How can a small protein fit a surface where greasy side chains lie among charges of both signs? This site on an antibiotic biosynthesis monooxygenase from Acidisoma poses that problem, mixing leucines with lysines and acidic residues across helix, loop and strand.

Target sequence: MIHVVAILTAKIGHRAALLAALNAVIDDVRAEPGCIEYQPVIDLAHSSVKFGADTLVVIEKWQDQAALDAHNQGDALKTFLEAAKHVLAQADVHLMQAPG

Starting minibinder, 69 residues: MLSIEEIVEITRKEMDESLERGGEVNPLIVAYVYGYKLEELFEENGYPLEEMEKRFKELLEEFKKKAAQ

Structure prediction before any mutation:
Amino acid sequence: MIHVVAILTAKIGHRAALLAALNAVIDDVRAEPGCIEYQPVIDLAHSSVKFGADTLVVIEKWQDQAALDAHNQGDALKTFLEAAKHVLAQADVHLMQAPG
Amino acid sequence: MLSIEEIVEITRKEMDESLERGGEVNPLIVAYVYGYKLEELFEENGYPLEEMEKRFKELLEEFKKKAAQ
């Protein structure tokens, strides 16, 4: 089980467009072999700790490294990046595991 | 108007900051975030895309070396 936190930051005011680009491929990503969870989330309204108004975080779970590698080379990710390139300012992806 | 060297330095700094935040190096993400940013800056300042492609290739090689450390 590999957990992923993908922190995607849009250009100022463009998170909705970034989310729309992601939603266009989200069913395809969720259908990929070994995809267990793929859920975009944003700051809880009125939270005191925030990623920010232009940030979209994706919480992911993948069966194993092979599934994640296939996703990272897959057509759904390419389609998302092509659609999002005009509005995507920053992307930081963190691979994680259960502590044990 | 920015010089080519200023544009390359802006992009290098952002790529270096990305490494400082940690995370996985994915070639597609690097190309679509940093390659496209470099392309936009070259176009806005009237520089040829051939030079942008050359400079991005150099930046990518620097980035890979830093990420491997």

The binder's second helix lies along the target from K78 to L88, while its first helix and the following loop meet the target strand from Q90 to L95. All structures and binding outcomes here are predictions, with no affinity measurements behind them. Each trial makes replacements in the parent, the best binder so far.

## Trial 1: positions 24 and 60

What follows from E to Y at position 24 and L to F at position 60?

Result: The design is predicted to bind better and becomes the parent. Loop residue Y24 keeps the backbone hydrogen bond to target V93 and the contact with L95, adding packing against V93 and a hydrogen bond to N72. Position 60 makes no lasting target contact, so tyrosine is the likelier contributor, though it is not isolated here.

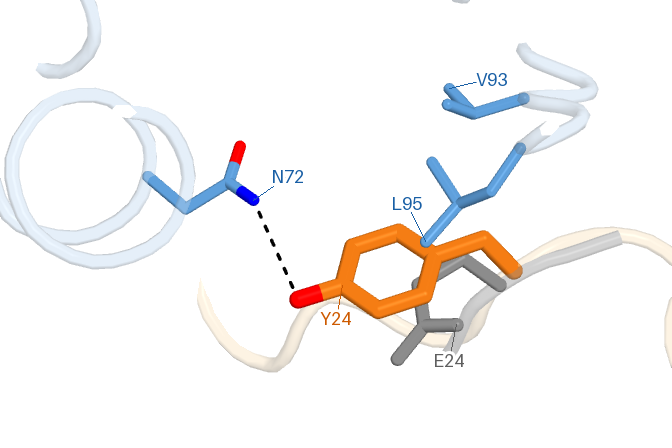
E to Y at position 24 beside target N72, V93 and L95, with the old side chain gray, the new one orange and target residues blue. Throughout, dashed lines are the polar contacts of just the one model drawn; only those that persist from model to model count as bonds in the text.

## Trial 2: positions 21 and 23

How do R to D at position 21 and G to T at position 23 fare?

Result: The predicted effect is strongly negative, and no reliable complex emerges. The parent's R21 forms a salt bridge with target D92, which aspartate might repel. Threonine could also crowd the target strand.

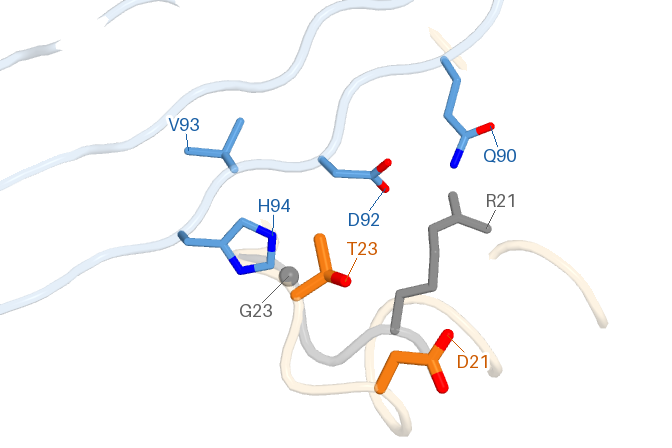
R to D at position 21 and G to T at position 23, with target Q90, D92, V93 and H94.

## Trial 3: positions 21 and 32

What about R to K at position 21 with Y to R at position 32?

Result: By the model, this design is far less likely to bind, and its placement is uncertain. In the parent, R21 rests against target Q90 and D92, and Y32 against L81, E82 and K85. Disturbing either patch could be responsible.

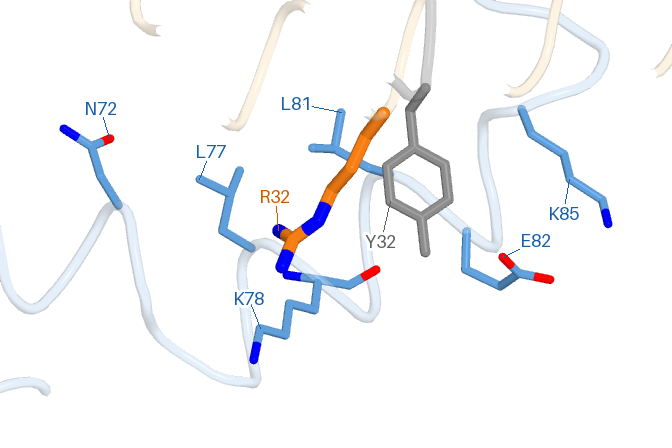
Y to R at position 32, with target L81, E82 and K85.

## Trial 4: position 32

What does Y to E at position 32 do alone?

Result: It is predicted to bind worse. Glutamate still touches target L81 but loses the packing against E82 and K85 and the hydrogen bond to E82. Its negative charge now sits near that of E82, probably adding repulsion.

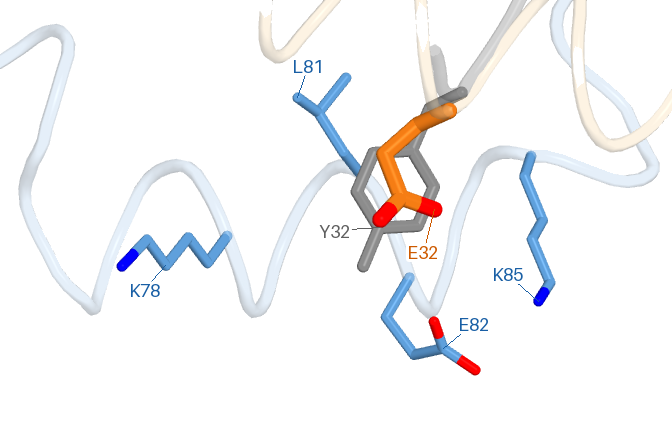
Y to E at position 32, with target K78, L81, E82 and K85.

## Trial 5: positions 21, 24 and 40

How do R to S at position 21, Y to A at position 24 and E to Q at position 40 combine?

Result: Predicted binding is much worse, with no dependable structure. The replacements remove the charges that pair with target D92 and K11, along with the ring against V93 and L95. Their separate costs are unknown.

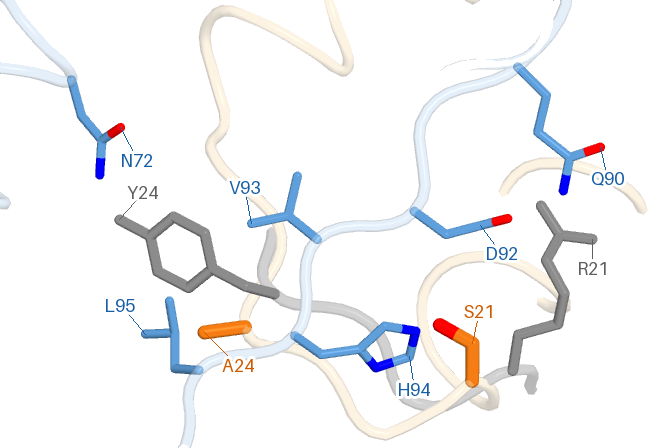
R to S at position 21 and Y to A at position 24, with target Q90, D92, V93 and L95.

## Trial 6: positions 26 and 40

What happens with N to D at position 26 and E to Q at position 40?

Result: The model finds binding far less likely and cannot place the binder with confidence. The parent's N26 hydrogen-bonds to target N72, and its E40 pairs with target K11. Aspartate lacks asparagine's side-chain donor and glutamine lacks a charge, so either could matter.

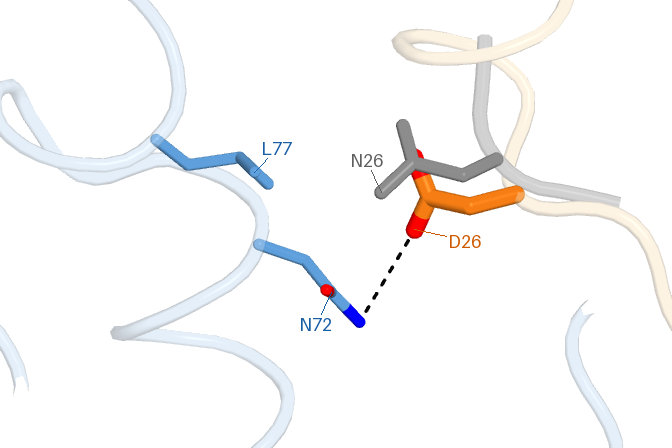
N to D at position 26, with target N72 and L77.

## Trial 7: positions 24, 28 and 29

What comes of Y to N at position 24, L to F at position 28 and I to V at position 29?

Result: The predicted effect is negative. F28 reaches target L81 as well as K78, but N24 only grazes target V93, and V29 hardly reaches L81. The larger ring apparently cannot offset the packing lost by the smaller side chains.

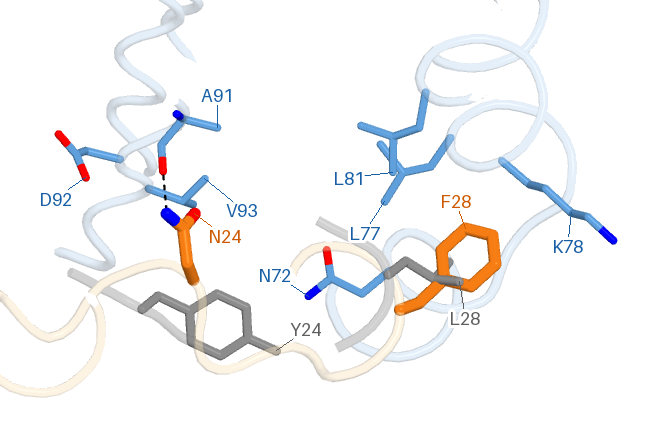
Y to N at position 24 and L to F at position 28, with target N72, K78, L81 and V93.

## Trial 8: position 18

How does S to K at position 18 fare?

Result: The design is far more likely to bind, by the model, and becomes the parent. Serine in the first helix scarcely reaches target D92, whereas the longer, positive lysine forms a salt bridge with it. Joining binder R21 at this acidic spot plausibly explains the gain.

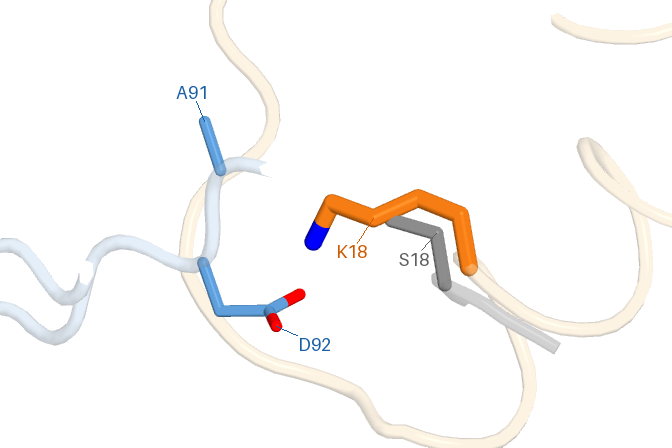
S to K at position 18, with target A91 and D92.

## Trial 9: position 24

What is the effect of Y to D at position 24?

Result: The model rates binding less likely. Aspartate retains the backbone bond to target V93 and the packing against V93 and L95, but loses the hydrogen bond to N72, suggesting that tyrosine's reach matters. A new bond from binder K37 to the backbone of target A89 does not compensate.

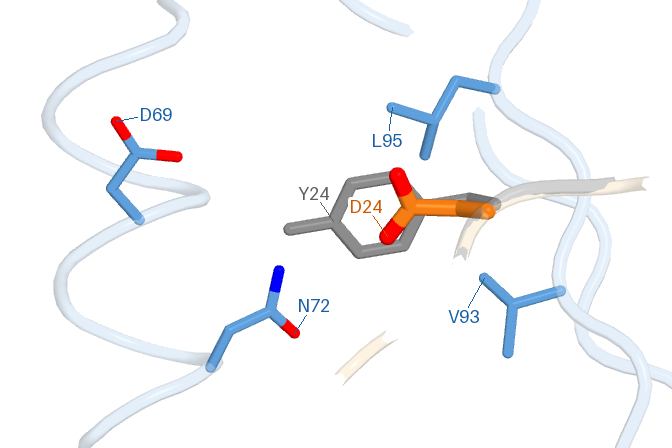
Y to D at position 24, with target D69, N72, V93 and L95.

## Trial 10: positions 2, 20 and 24

What about L to K at position 2, E to D at position 20 and Y to E at position 24?

Result: This combination is predicted to bind worse. Positions 2 and 20 have no stable target contacts, while E24 lacks the bond to target N72. That fits the previous trial, although the other replacements may contribute.

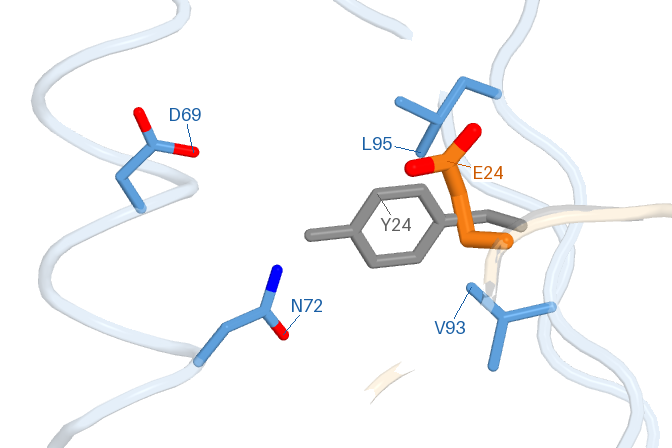
Y to E at position 24, with target D69, N72, V93 and L95.

## Trial 11: position 18

What does K to Y at position 18 do?

Result: Its predicted effect is negative. Tyrosine only brushes target A91 and D92, and the salt bridge disappears. Binder Y24 also loses its bond to target N72, while binder L28 and I29 leave target L81 and I29 meets A91, suggesting a wider shift.

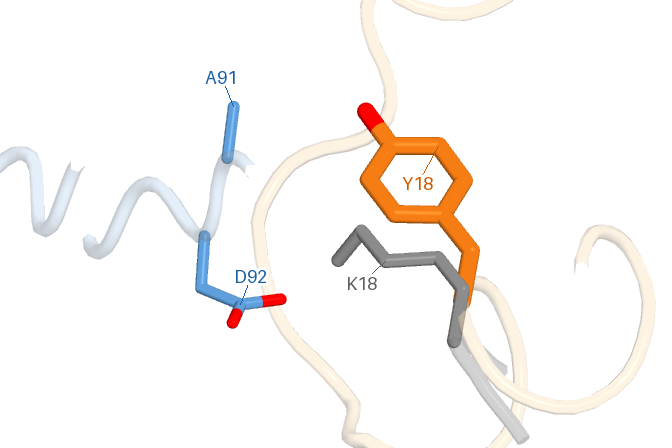
K to Y at position 18, with target A91 and D92.

## Trial 12: positions 32 and 36

How do Y to H at position 32 and Y to R at position 36 fare together?

Result: Binding is less likely, by the model. H32 keeps contact with target L81 but loses E82 and K85. R36 hydrogen-bonds to target H86, yet gives up the ring's packing and brings positive charge near K11. Either replacement could outweigh the bond gained between binder K37 and target A89.

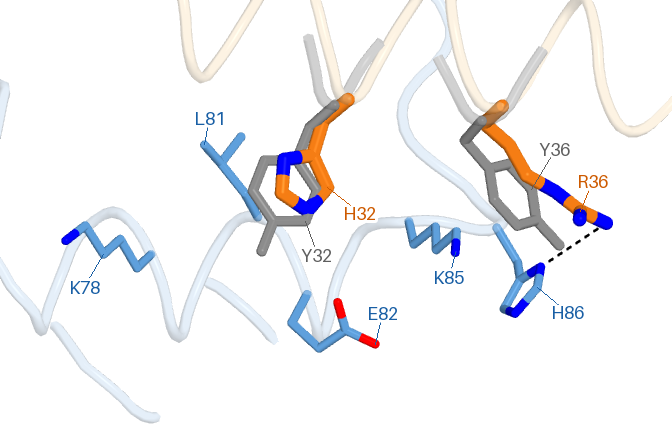
Y to H at position 32 and Y to R at position 36, with target L81, E82, K85 and H86.

## Trial 13: positions 11, 30 and 53

What follows from T to I at position 11, V to A at position 30 and E to K at position 53?

Result: The predicted effect is positive, and this design becomes the parent. None of these positions steadily touches the target, before or after. Binder K37 gains packing against target A89 and a hydrogen bond to its backbone, but the contacts do not reveal which replacement helps, or how.

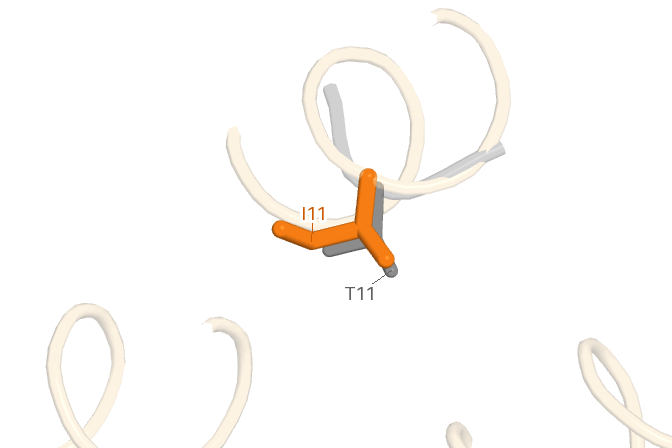
T to I at position 11, with no target residue near enough to draw.

## Trial 14: position 21

What does R to K at position 21 do alone?

Result: The design is predicted to bind far worse. Lysine preserves the salt bridge with target D92 but loses the packing against Q90, while binder K18 gains a bond to the backbone of target A91. Charge alone seems insufficient, and arginine's longer reach and flat tip may supply the fit.

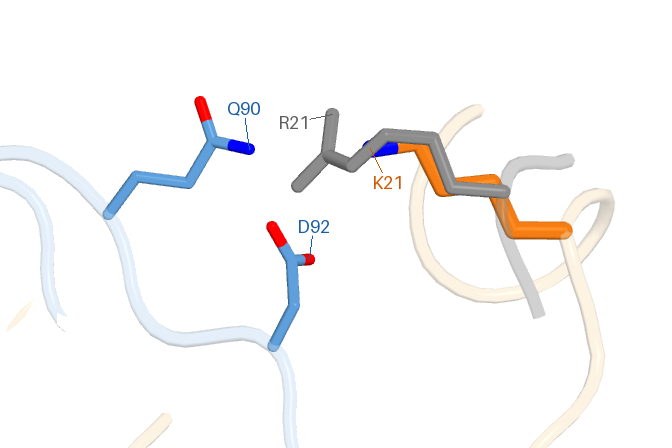
R to K at position 21, with target Q90 and D92.

## Trial 15: positions 23 and 40

What happens with G to D at position 23 and E to N at position 40?

Result: The predicted effect is large and negative. D23 puts a like charge beside target D92, and N40 loses the salt bridge to target K11. Binder Y24 also loses its backbone bond to target V93, suggesting a displaced loop. Neither replacement can be blamed alone.

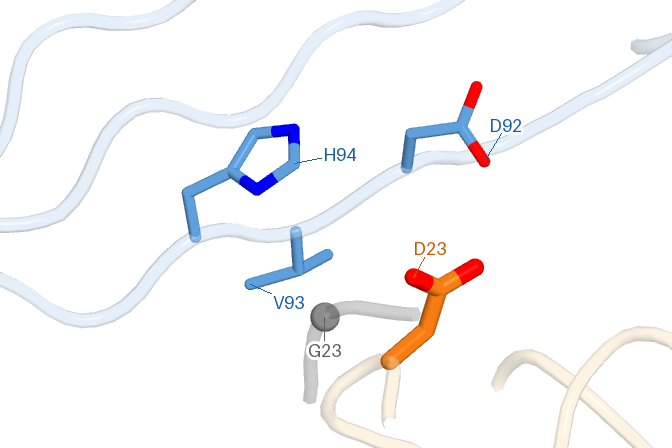
G to D at position 23, with target D92, V93 and H94.

## Trial 16: positions 21, 29 and 32

How do R to E at position 21, I to A at position 29 and Y to A at position 32 combine?

Result: The model makes binding much less likely and yields no trustworthy arrangement. Glutamate reverses the charge facing target D92, and the alanines remove side chains that cover target L81. Repulsion and lost packing may both contribute.

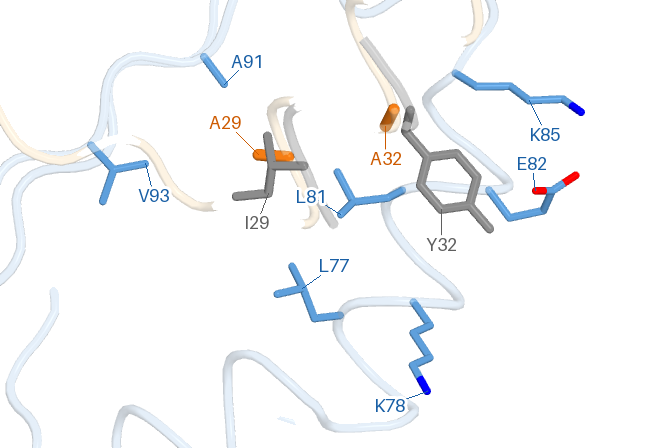
I to A at position 29 and Y to A at position 32, with target L81, E82 and K85.

## Trial 17: position 33

What comes of V to K at position 33?

Result: Predicted binding is far worse. Valine sits against target L88, whereas lysine merely skims L88, A89 and Q90. Hydrogen bonds from binder Y32 to target E82 and from binder K37 to target A89 also vanish. A long, charged side chain seems ill suited to this nonpolar spot.

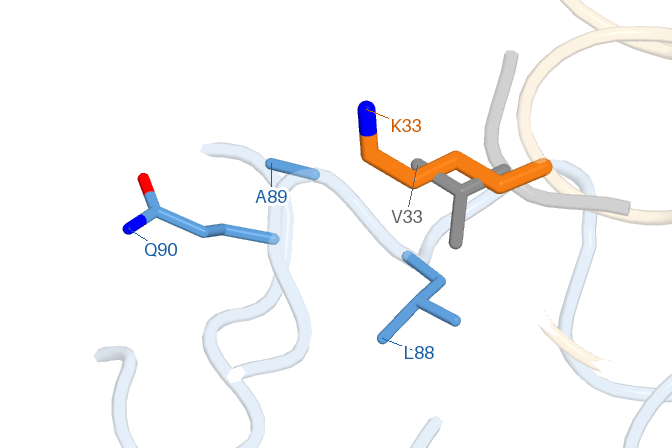
V to K at position 33, with target L88, A89 and Q90.

## Trial 18: position 23

What is the effect of G to S at position 23?

Result: The design is predicted to bind worse. Glycine lightly touches target V93 and H94, while serine hydrogen-bonds to D92 and the V93 backbone. However, binder K18 loses its salt bridge to target D92, and binder Y24 its bond to target N72. The new contacts may displace more useful ones.

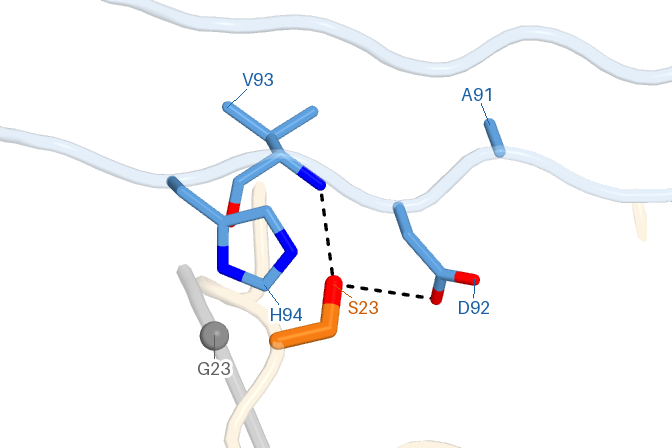
G to S at position 23, with target A91, D92, V93 and H94.

## What does this target want?

The best design comes from trial 13 and is predicted to bind far better than the start, with a confidently modelled interface. Its new residues are I11, K18, Y24, A30, K53 and F60.

Final sequence: MLSIEEIVEIIRKEMDEKLERGGYVNPLIAAYVYGYKLEELFEENGYPLEEMKKRFKELFEEFKKKAAQ

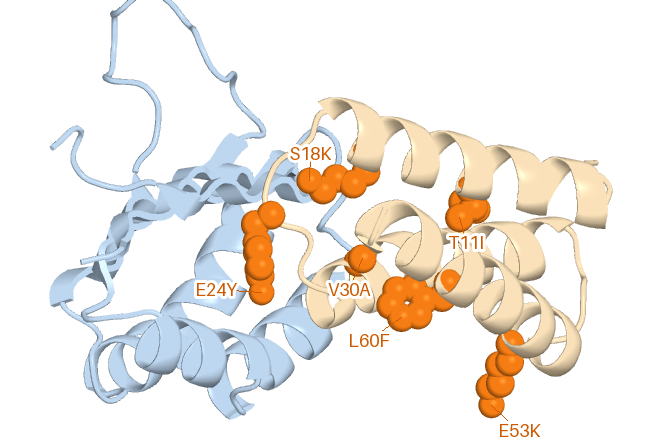
The final complex, with the target pale blue, the binder pale orange and side chains that differ from the start as orange spheres.

Along the target strand, the predictions favor lysine at binder position 18 and arginine at 21, both paired with target D92, with the arginine also against Q90. In the binder's loop they favor glycine at 23 and tyrosine at 24, which joins the backbone of target V93 and reaches N72. Binder N26 also bonds to N72.

On the binder's second helix, the favored pattern is nonpolar packing with polar contacts beside it. Binder L28 and I29 cover target L81, and binder V33 meets L88. Tyrosines at 32 and 36 lie against target K85, with the first also bonding to E82. Binder K37 reaches the backbone of target A89, and binder E40 pairs with K11. Support is less direct for positions 26, 28, 29, 36 and 40, which change only in combinations, and for 37, which is never replaced.

The predictions disfavor acidic side chains facing target D92 or E82, lysine at binder positions 21 or 33, and giving up the tyrosines at 24 or 32. They also favor leaving position 23 without a side chain, even one that offers new hydrogen bonds.